Edits to a minibinder against a Thermodesulfatator tyrosine phosphatase domain protein

A glutamate on one of the target's helices is the meeting point for tyrosines and arginines of the starting binder. Around it lie other acidic residues, several leucines and the edge of a strand. The target is a tyrosine-specific protein phosphatase domain-containing protein from Thermodesulfatator, and the binder has 86 residues. All structures and outcomes here are computed, and none has been tested experimentally.

Target sequence: MIKIFVHPHRIAIGELGHFRTKEELICWLAAYKDKLPSASEIIKPKFYLFLNFDDVRSEQEAINFGLTPFDELMAELAAETLLEALRAGCQKFIFSCDAGVSRSAGMAEGFGLFLQKLGKPFQMVSSRQTSPNLLVKEKLFESLKKLYFGVAT

Starting binder sequence: MLEAILKEAAQSFISYLRKRGIVSGLSDEQLAAFIERLAERQGVELRPNPGFNRDPENREGFRKIYRFVRNNLDLARRMAAEIKAA

Folding the sequences together gives this model.
Amino acid sequence: MIKIFVHPHRIAIGELGHFRTKEELICWLAAYKDKLPSASEIIKPKFYLFLNFDDVRSEQEAINFGLTPFDELMAELAAETLLEALRAGCQKFIFSCDAGVSRSAGMAEGFGLFLQKLGKPFQMVSSRQTSPNLLVKEKLFESLKKLYFGVAT
Amino acid sequence: MLEAILKEAAQSFISYLRKRGIVSGLSDEQLAAFIERLAERQGVELRPNPGFNRDPENREGFRKIYRFVRNNLDLARRMAAEIKAA
Repeated sequence: MIKIFVHPHRIAIGELGHFRTKEELICWLAAYKDKLPSASEIIKPKFYLFLNFDDVRSEQEAINFGLTPFDELMAELAAETLLEALRAGCQKFIFSCDAGVSRSAGMAEGFGLFLQKLGKPFQMVSSRQTSPNLLVKEKLFESLKKLYFGVAT
Repeated sequence: MLEAILKEAAQSFISYLRKRGIVSGLSDEQLAAFIERLAERQGVELRPNPGFNRDPENREGFRKIYRFVRNNLDLARRMAAEIKAA
């Protein structure tokens, strides 16, 4: 059974250290508000991606406040990584962001909707009460569908 | 263009390129040149303006560049190696 974890970064990093990446296939997507961490500072699983985007609810909000939204490019990068992990037989998917509440939960729910569409059972475990970012959720779900079913745009 | 590419537009894409091992050993200047060469090859014009990532033409341009790299990893590696050697 696929397990989806939603955490702030520190808890996600602790879980990765516990599981050792060589012997267990884990996929980790992390949303950072500002600069991305140095690649040499963090032990990474075989499937990972770091993304920098802000917790905005719409394209217009991003424009109004000069912030970086989760856009189609970021959704495609994330979807490619998730689908590679799925094809490899990965059973653990970790989503993190700074607070572990909105951006990571949005990505996790977008992936969960996609698994439901494929008829794949999964369990979602969050370390905190979540309030998923719906812009992130919808864009990731749409990109996963497009990449998996081969719908080009 | 260099500062706009590195600062605003490309951090997530650069993270992807680094994950793939495509741009190992490139300086920031060489990395920007690599992205500019990808844009040139794809016929993409990247415009340095405020909110670079929010410009629809720049976002679509980066999607084309990403799709080229995704579908042509060996060529992308060779292009990066040529820039590193120069």

That glutamate is target Glu80. The binder's second helix runs between it and the target strand spanning Tyr48 to Asn52, while its fourth helix faces target Leu73, Glu76 and Leu77. Each round edits the baseline, the best binder so far, which is initially the starting design.

Round 1 changes Ser15 to Met and Arg59 to Gln, which is predicted to destabilize the complex. In the baseline, Ser15 on the second helix hydrogen bonds to the backbone of target Phe50, and Arg59 on the fourth forms a salt bridge with target Glu59. Neither replacement can reproduce those side-chain interactions, and the variant has no reliable pose.

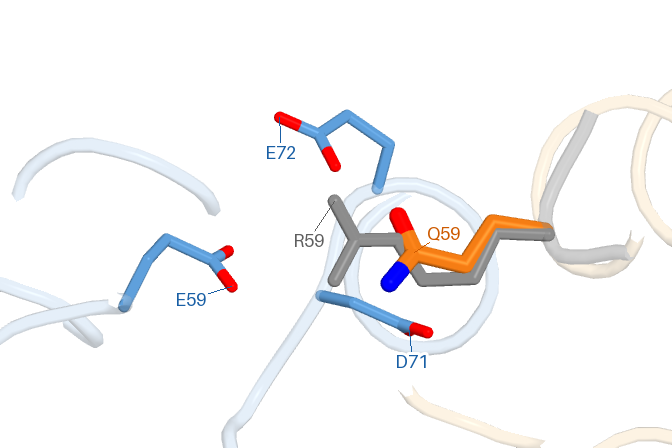
Arg59 to Gln, overlaid on the baseline pose near target Glu59, Asp71 and Glu72, with the old side chain gray, the new one orange and target residues blue. In every panel, a dashed line is a polar contact in that particular model; a bond that most other predictions lack is treated as absent in the text.

In round 2, Ala9 to His and Lys19 to Ser, both on the second helix, are predicted to stabilize the complex strongly. His9 hydrogen bonds to target Asp71, where alanine made no steady contact. Ser19 still rests against target Tyr48, and the lysine's hydrogen bond to target Thr81 passes to binder Arg20, perhaps because the smaller neighbor leaves room. Both edits enter the baseline.

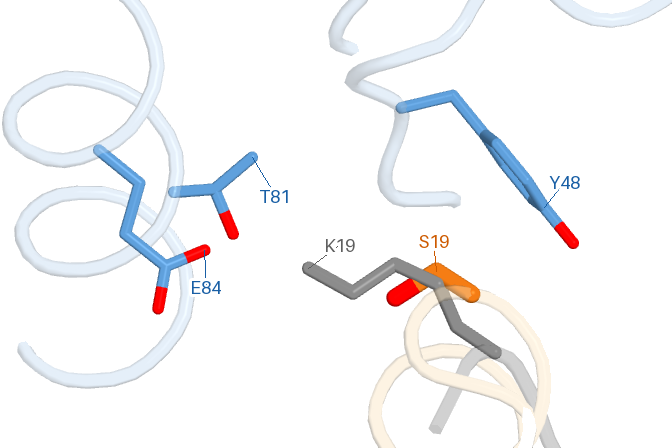
Lys19 to Ser, with target Tyr48, Thr81 and Glu84.

Round 3 pairs Phe13 to Lys with Arg18 to Leu and is predicted to destabilize the complex strongly. Phe13 only grazes target Leu77, whereas lysine forms a salt bridge with target Asp71. Position 18 stays marginal beside target Tyr48. Binder Tyr66, however, loses its hydrogen bond to target Glu80, so the phenylalanine may support neighboring contacts.

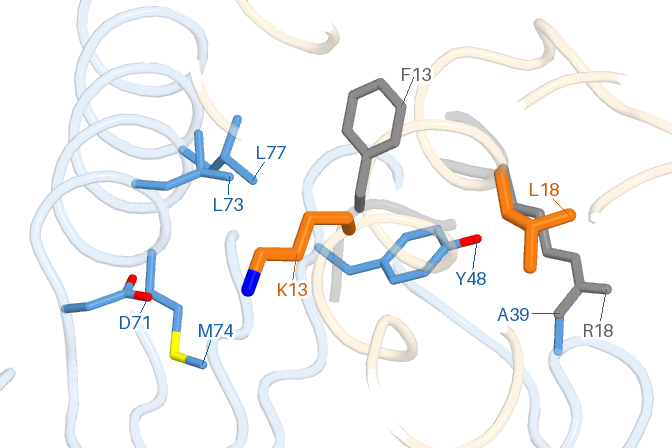
Phe13 to Lys and Arg18 to Leu, with target Tyr48, Asp71, Leu73 and Leu77.

Arg54 to Glu and Arg59 to Lys, in round 4, are predicted to destabilize the complex. Loop position 54 lies against target Ile63 either way, and position 59, now only loosely engaged, still brushes target Asp71. These contacts explain little, though an added negative charge may suit this acidic region poorly.

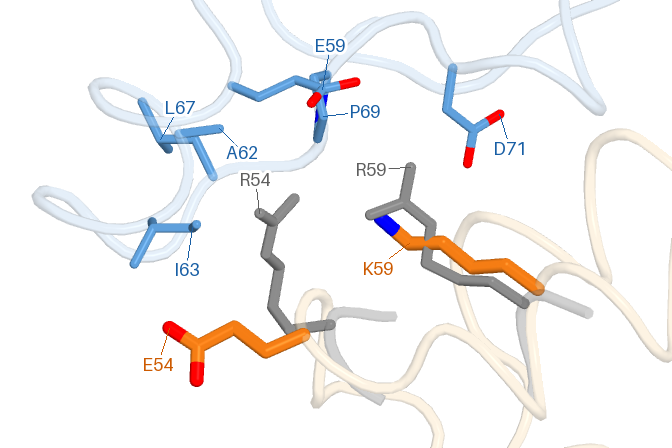
Arg54 to Glu and Arg59 to Lys, with target Glu59, Ile63 and Asp71.

Round 5 changes Gln11 to Phe and Ser19 to Phe, and destabilization is predicted. Phe11 packs against target Tyr32, Leu36 and Asn52, and Phe19 against target Phe47, Tyr48 and Thr81. Hydrogen bonds are lost from Gln11 to the target Leu36 backbone and from binder Arg20 to target Thr81, and the wider packing apparently does not compensate.

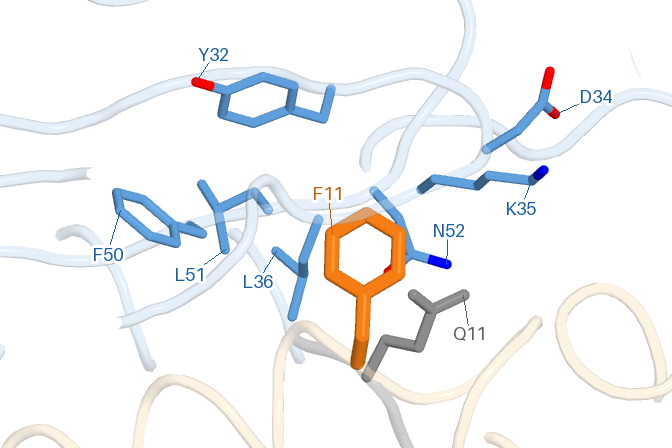
Gln11 to Phe, with target Tyr32, Leu36 and Asn52.

With Ser15 to Ala and Arg59 to Asn, round 6 is predicted to destabilize the complex strongly. Asn59 gains a hydrogen bond to target Asp71, but Ala15 lacks the hydroxyl that bonds to the target Phe50 backbone. Binder Gln11 and Ser12 also lose contacts, suggesting that Ser15 helps seat the helix along the strand.

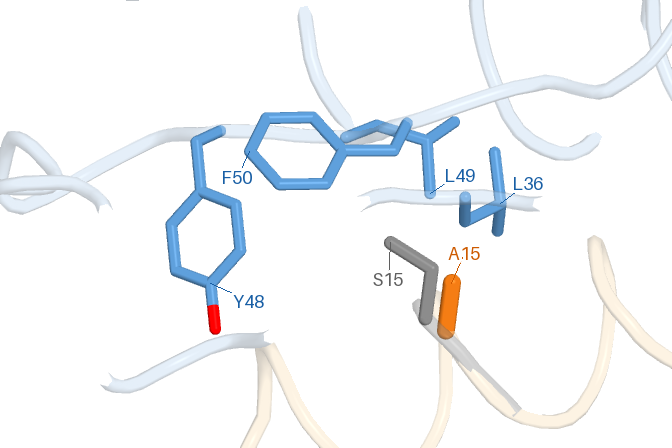
Ser15 to Ala, with target Leu36, Leu49 and Phe50.

Round 7 makes the edits Arg20 to Met and Arg67 to Leu, which are predicted to destabilize the complex. Arg20 forms a salt bridge with target Glu84, and Arg67, on the fourth helix, forms one with target Glu76. Their nonpolar replacements hardly reach the surface and cannot pair with carboxylates, a plausible cause.

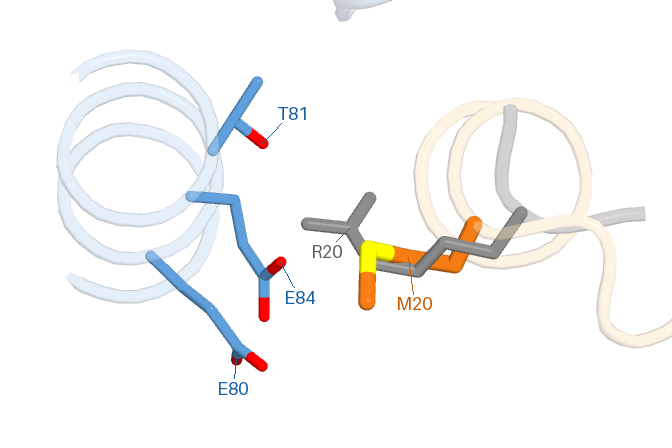
Arg20 to Met, with target Glu80, Thr81 and Glu84.

In round 8, Tyr16 to Asn and Gln42 to His are predicted to destabilize the complex strongly. Tyr16, on the second helix, covers target Leu77 and hydrogen bonds to target Glu80, while Gln42, on the third, has no steady target contact. No dependable pose emerges, and the missing tyrosine is the likelier cause.

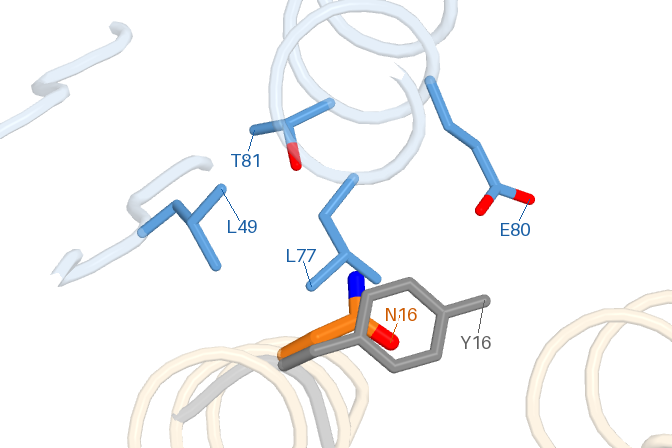
Tyr16 to Asn, with target Leu77, Glu80 and Thr81.

Round 9 combines Tyr16 to Asn with Ser19 to Ala, and strong destabilization is predicted. Ala19 keeps the contact with target Tyr48. Asn16 touches target Leu77 but no longer engages Glu80. With the previous round, this suggests that position 16 needs more reach than asparagine offers.

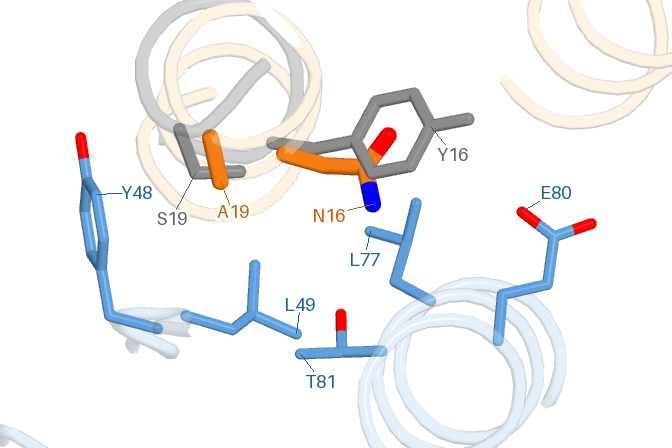
Tyr16 to Asn and Ser19 to Ala, with target Tyr48, Leu77 and Glu80.

His9 to Ala and Ser19 to Gln, in round 10, are predicted to leave stability about the same. The hydrogen bond to target Asp71 disappears, while Gln19 keeps target Tyr48 and bonds to the target Lys46 backbone. The changes may offset each other, or removing Lys19 may have mattered more in round 2 than adding His9. The baseline is retained.

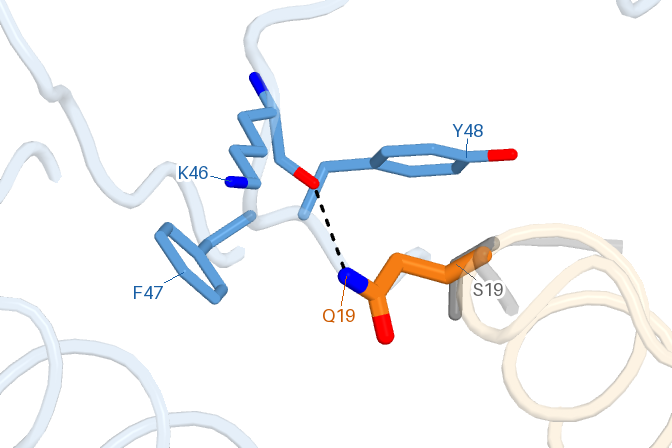
Ser19 to Gln, with target Lys46, Phe47 and Tyr48.

Round 11 changes Ser15 to Asp and Ser19 to Leu and is predicted to destabilize the complex strongly. The serines lie against target Phe50 and Tyr48, respectively, and the variant cannot be placed with confidence. A charged aspartate cannot donate a hydrogen bond as Ser15 can, and leucine adds bulk, so either may disturb the fit.

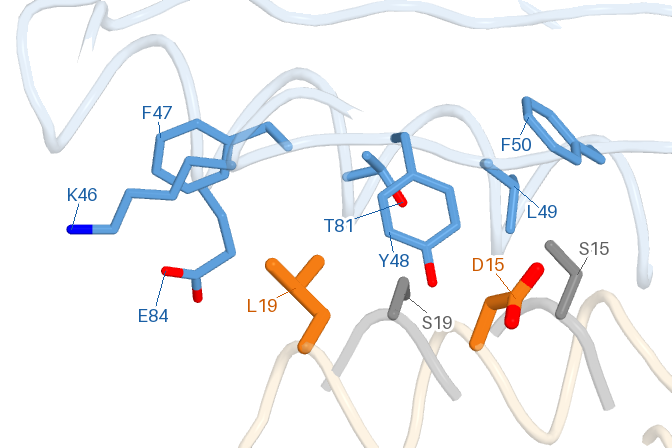
Ser15 to Asp and Ser19 to Leu, with target Tyr48, Leu49 and Phe50.

For Phe13 to Ser and Arg54 to Trp, in round 12, the prediction is strong destabilization. Ser13 only skims target Leu73 and Leu77, and position 54 shifts from target Ile63 to Thr68. Binder Tyr66 loses packing against target Leu73 and Glu76. It is also disturbed in round 3, consistent with a supporting role for Phe13.

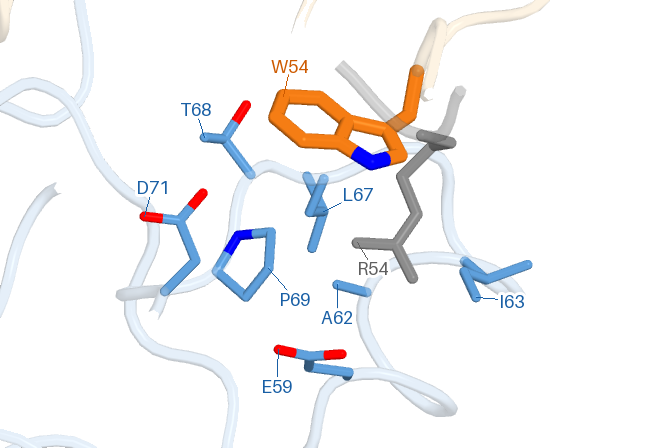
Arg54 to Trp, with target Ile63, Leu67 and Thr68.

Round 13 introduces Arg59 to Leu and Arg70 to Met, which are predicted to destabilize the complex strongly. Leu59 remains marginal at target Asp71 and Met70 still lies against target Glu80, but binder Tyr66 loses its hydrogen bond to that glutamate. Stripping positive charge from the fourth helix probably weakens its attraction to this acidic face.

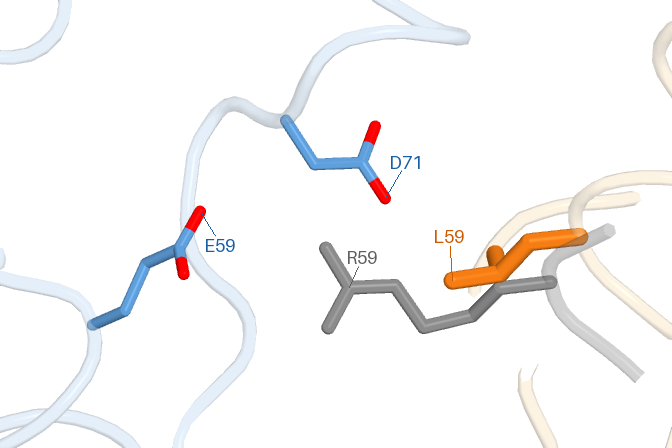
Arg59 to Leu, with target Glu59 and Asp71.

In round 14, Gln11 to Glu and Ser12 to Leu are predicted to destabilize the complex strongly. Gln11 hydrogen bonds to the target Leu36 backbone, and Ser12 sits against target Leu51 while bonding to the Asn52 backbone. The edits remove both side-chain donors and may crowd the strand, and no credible pose results.

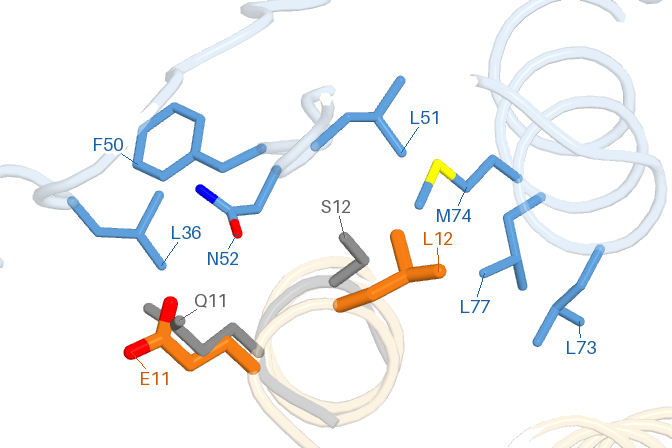
Ser12 to Leu and Gln11 to Glu, with target Leu36, Leu51 and Asn52.

Round 15, Tyr16 to Asp with Arg18 to Asp, is predicted to destabilize the complex strongly. Arg18 scarcely meets target Tyr48, but Tyr16 engages target Leu77 and Glu80. The variant's placement is uncertain, although an aspartate at 16 would be expected to uncover the leucine and repel the glutamate.

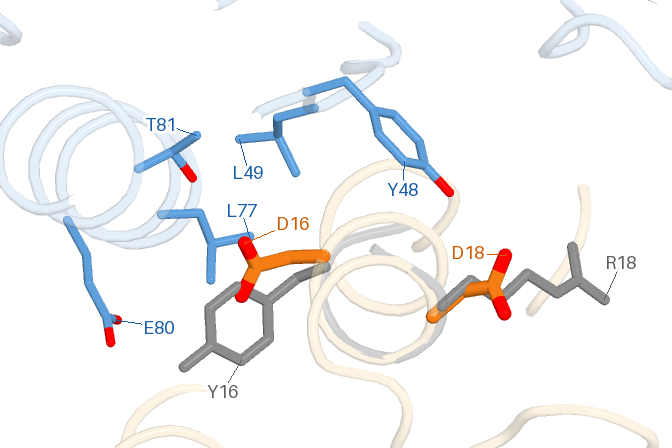
Tyr16 to Asp and Arg18 to Asp, overlaid on the baseline pose near target Tyr48, Leu77 and Glu80.

Round 16 changes Tyr16 to Trp and Tyr66 to Leu, with destabilization predicted. Trp16 packs against target Leu49 and Leu77, and Leu66 against target Glu76 and Leu77. Both tyrosine hydrogen bonds to target Glu80 vanish, and a new salt bridge to it from binder Arg70 appears insufficient to replace them.

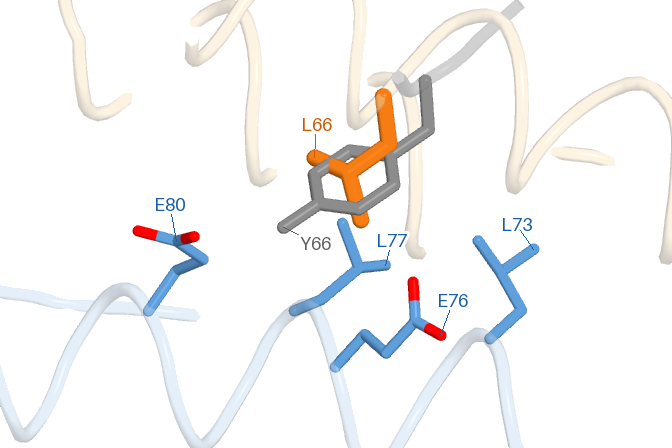
Tyr66 to Leu, with target Leu73, Glu76, Leu77 and Glu80.

Arg54 to Gln and Arg67 to His, in round 17, are predicted to stabilize the complex. Gln54 trades packing against target Ile63 for a hydrogen bond to the target Leu67 backbone. His67 hydrogen bonds to target Glu76 in place of the arginine's salt bridge and drops a bond to target Thr153. A neutral polar partner therefore seems adequate for Glu76. Both edits join the baseline.

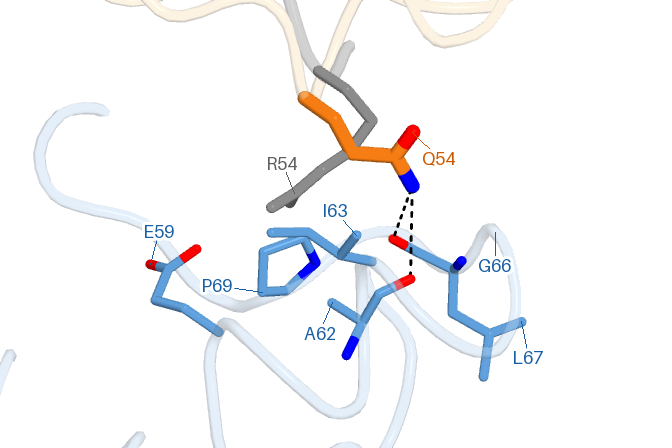
Arg54 to Gln, with target Ile63, Gly66 and Leu67.

Round 18 changes Glu8 to Gly and Phe62 to Leu and is predicted to stabilize the complex. Glu8, in the loop before the second helix, only grazes target Asn52, whereas Gly8 hydrogen bonds to it through the binder backbone. Leu62, on the fourth helix, keeps the contact with target Leu73. Binder His9 gains contacts with target Pro69 and Asp71, while Gln11 loses its bond to target Leu36. Glycine may permit a closer approach, though its effect is not isolated. Both edits are carried forward.

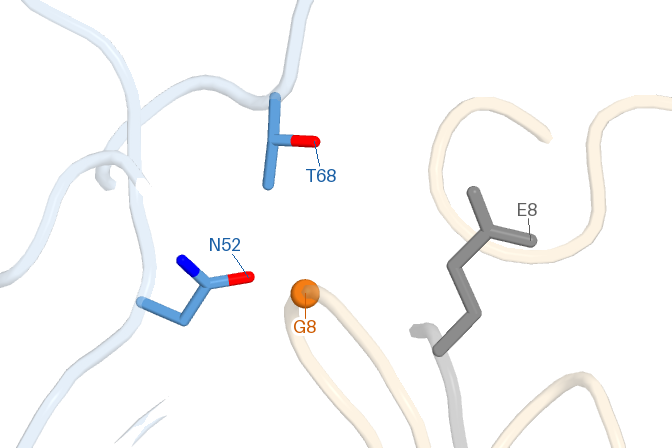
Glu8 to Gly, with the earlier binder overlaid on the new pose near target Asn52 and Thr68.

In round 19, Tyr16 to Leu and Gln54 to Ile are predicted to destabilize the complex. Leu16 packs against target Leu49 and Leu77 but cannot hydrogen bond to Glu80. Ile54 loses the bond to the target Leu67 backbone and sits only loosely against that loop. Both polar groups may be needed.

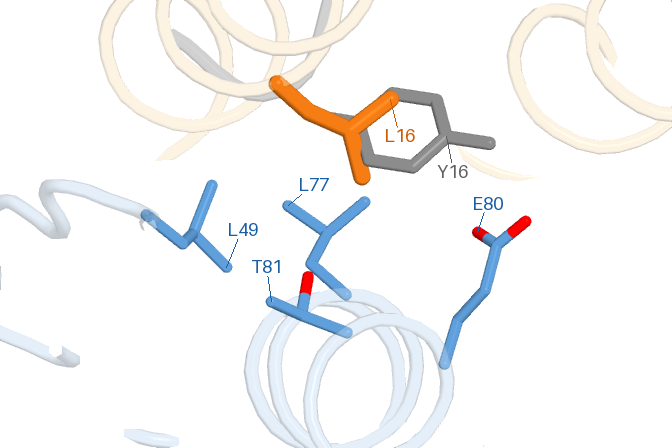
Tyr16 to Leu, with target Leu49, Leu77 and Glu80.

The best design is that of round 18, carrying Gly8, His9, Ser19, Gln54, Leu62 and His67. Its interface is modelled with confidence, and its complex is predicted to be much more stable than the starting one.

Final binder sequence: MLEAILKGHAQSFISYLRSRGIVSGLSDEQLAAFIERLAERQGVELRPNPGFNQDPENREGLRKIYHFVRNNLDLARRMAAEIKAA

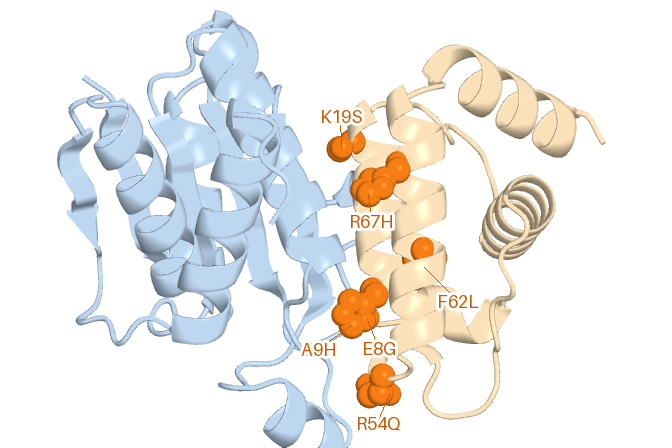
The final complex, with the target pale blue, the binder pale orange and side chains that differ from the start as orange spheres.

Because every round pairs edits, preferences at single positions remain inferences. The predictions favor tyrosines at binder positions 16 and 66, whose rings cover target Leu77 while their hydroxyls bond to Glu80. Along the target strand they favor small hydrogen-bonding side chains, Ser12 and Ser15, with Gly8 nearby and serine or possibly glutamine at 19. Gln54 suits the target's loop backbone, His9 its Asp71, and Leu62 its Leu73. The acidic face is best met by arginines at 20, 59, 63 and 70 and a polar partner at 67.

The predictions disfavor adding acidic side chains, replacing Phe13 with polar residues despite its slight target contact, and exchanging hydrogen bonds or positive charges for nonpolar bulk.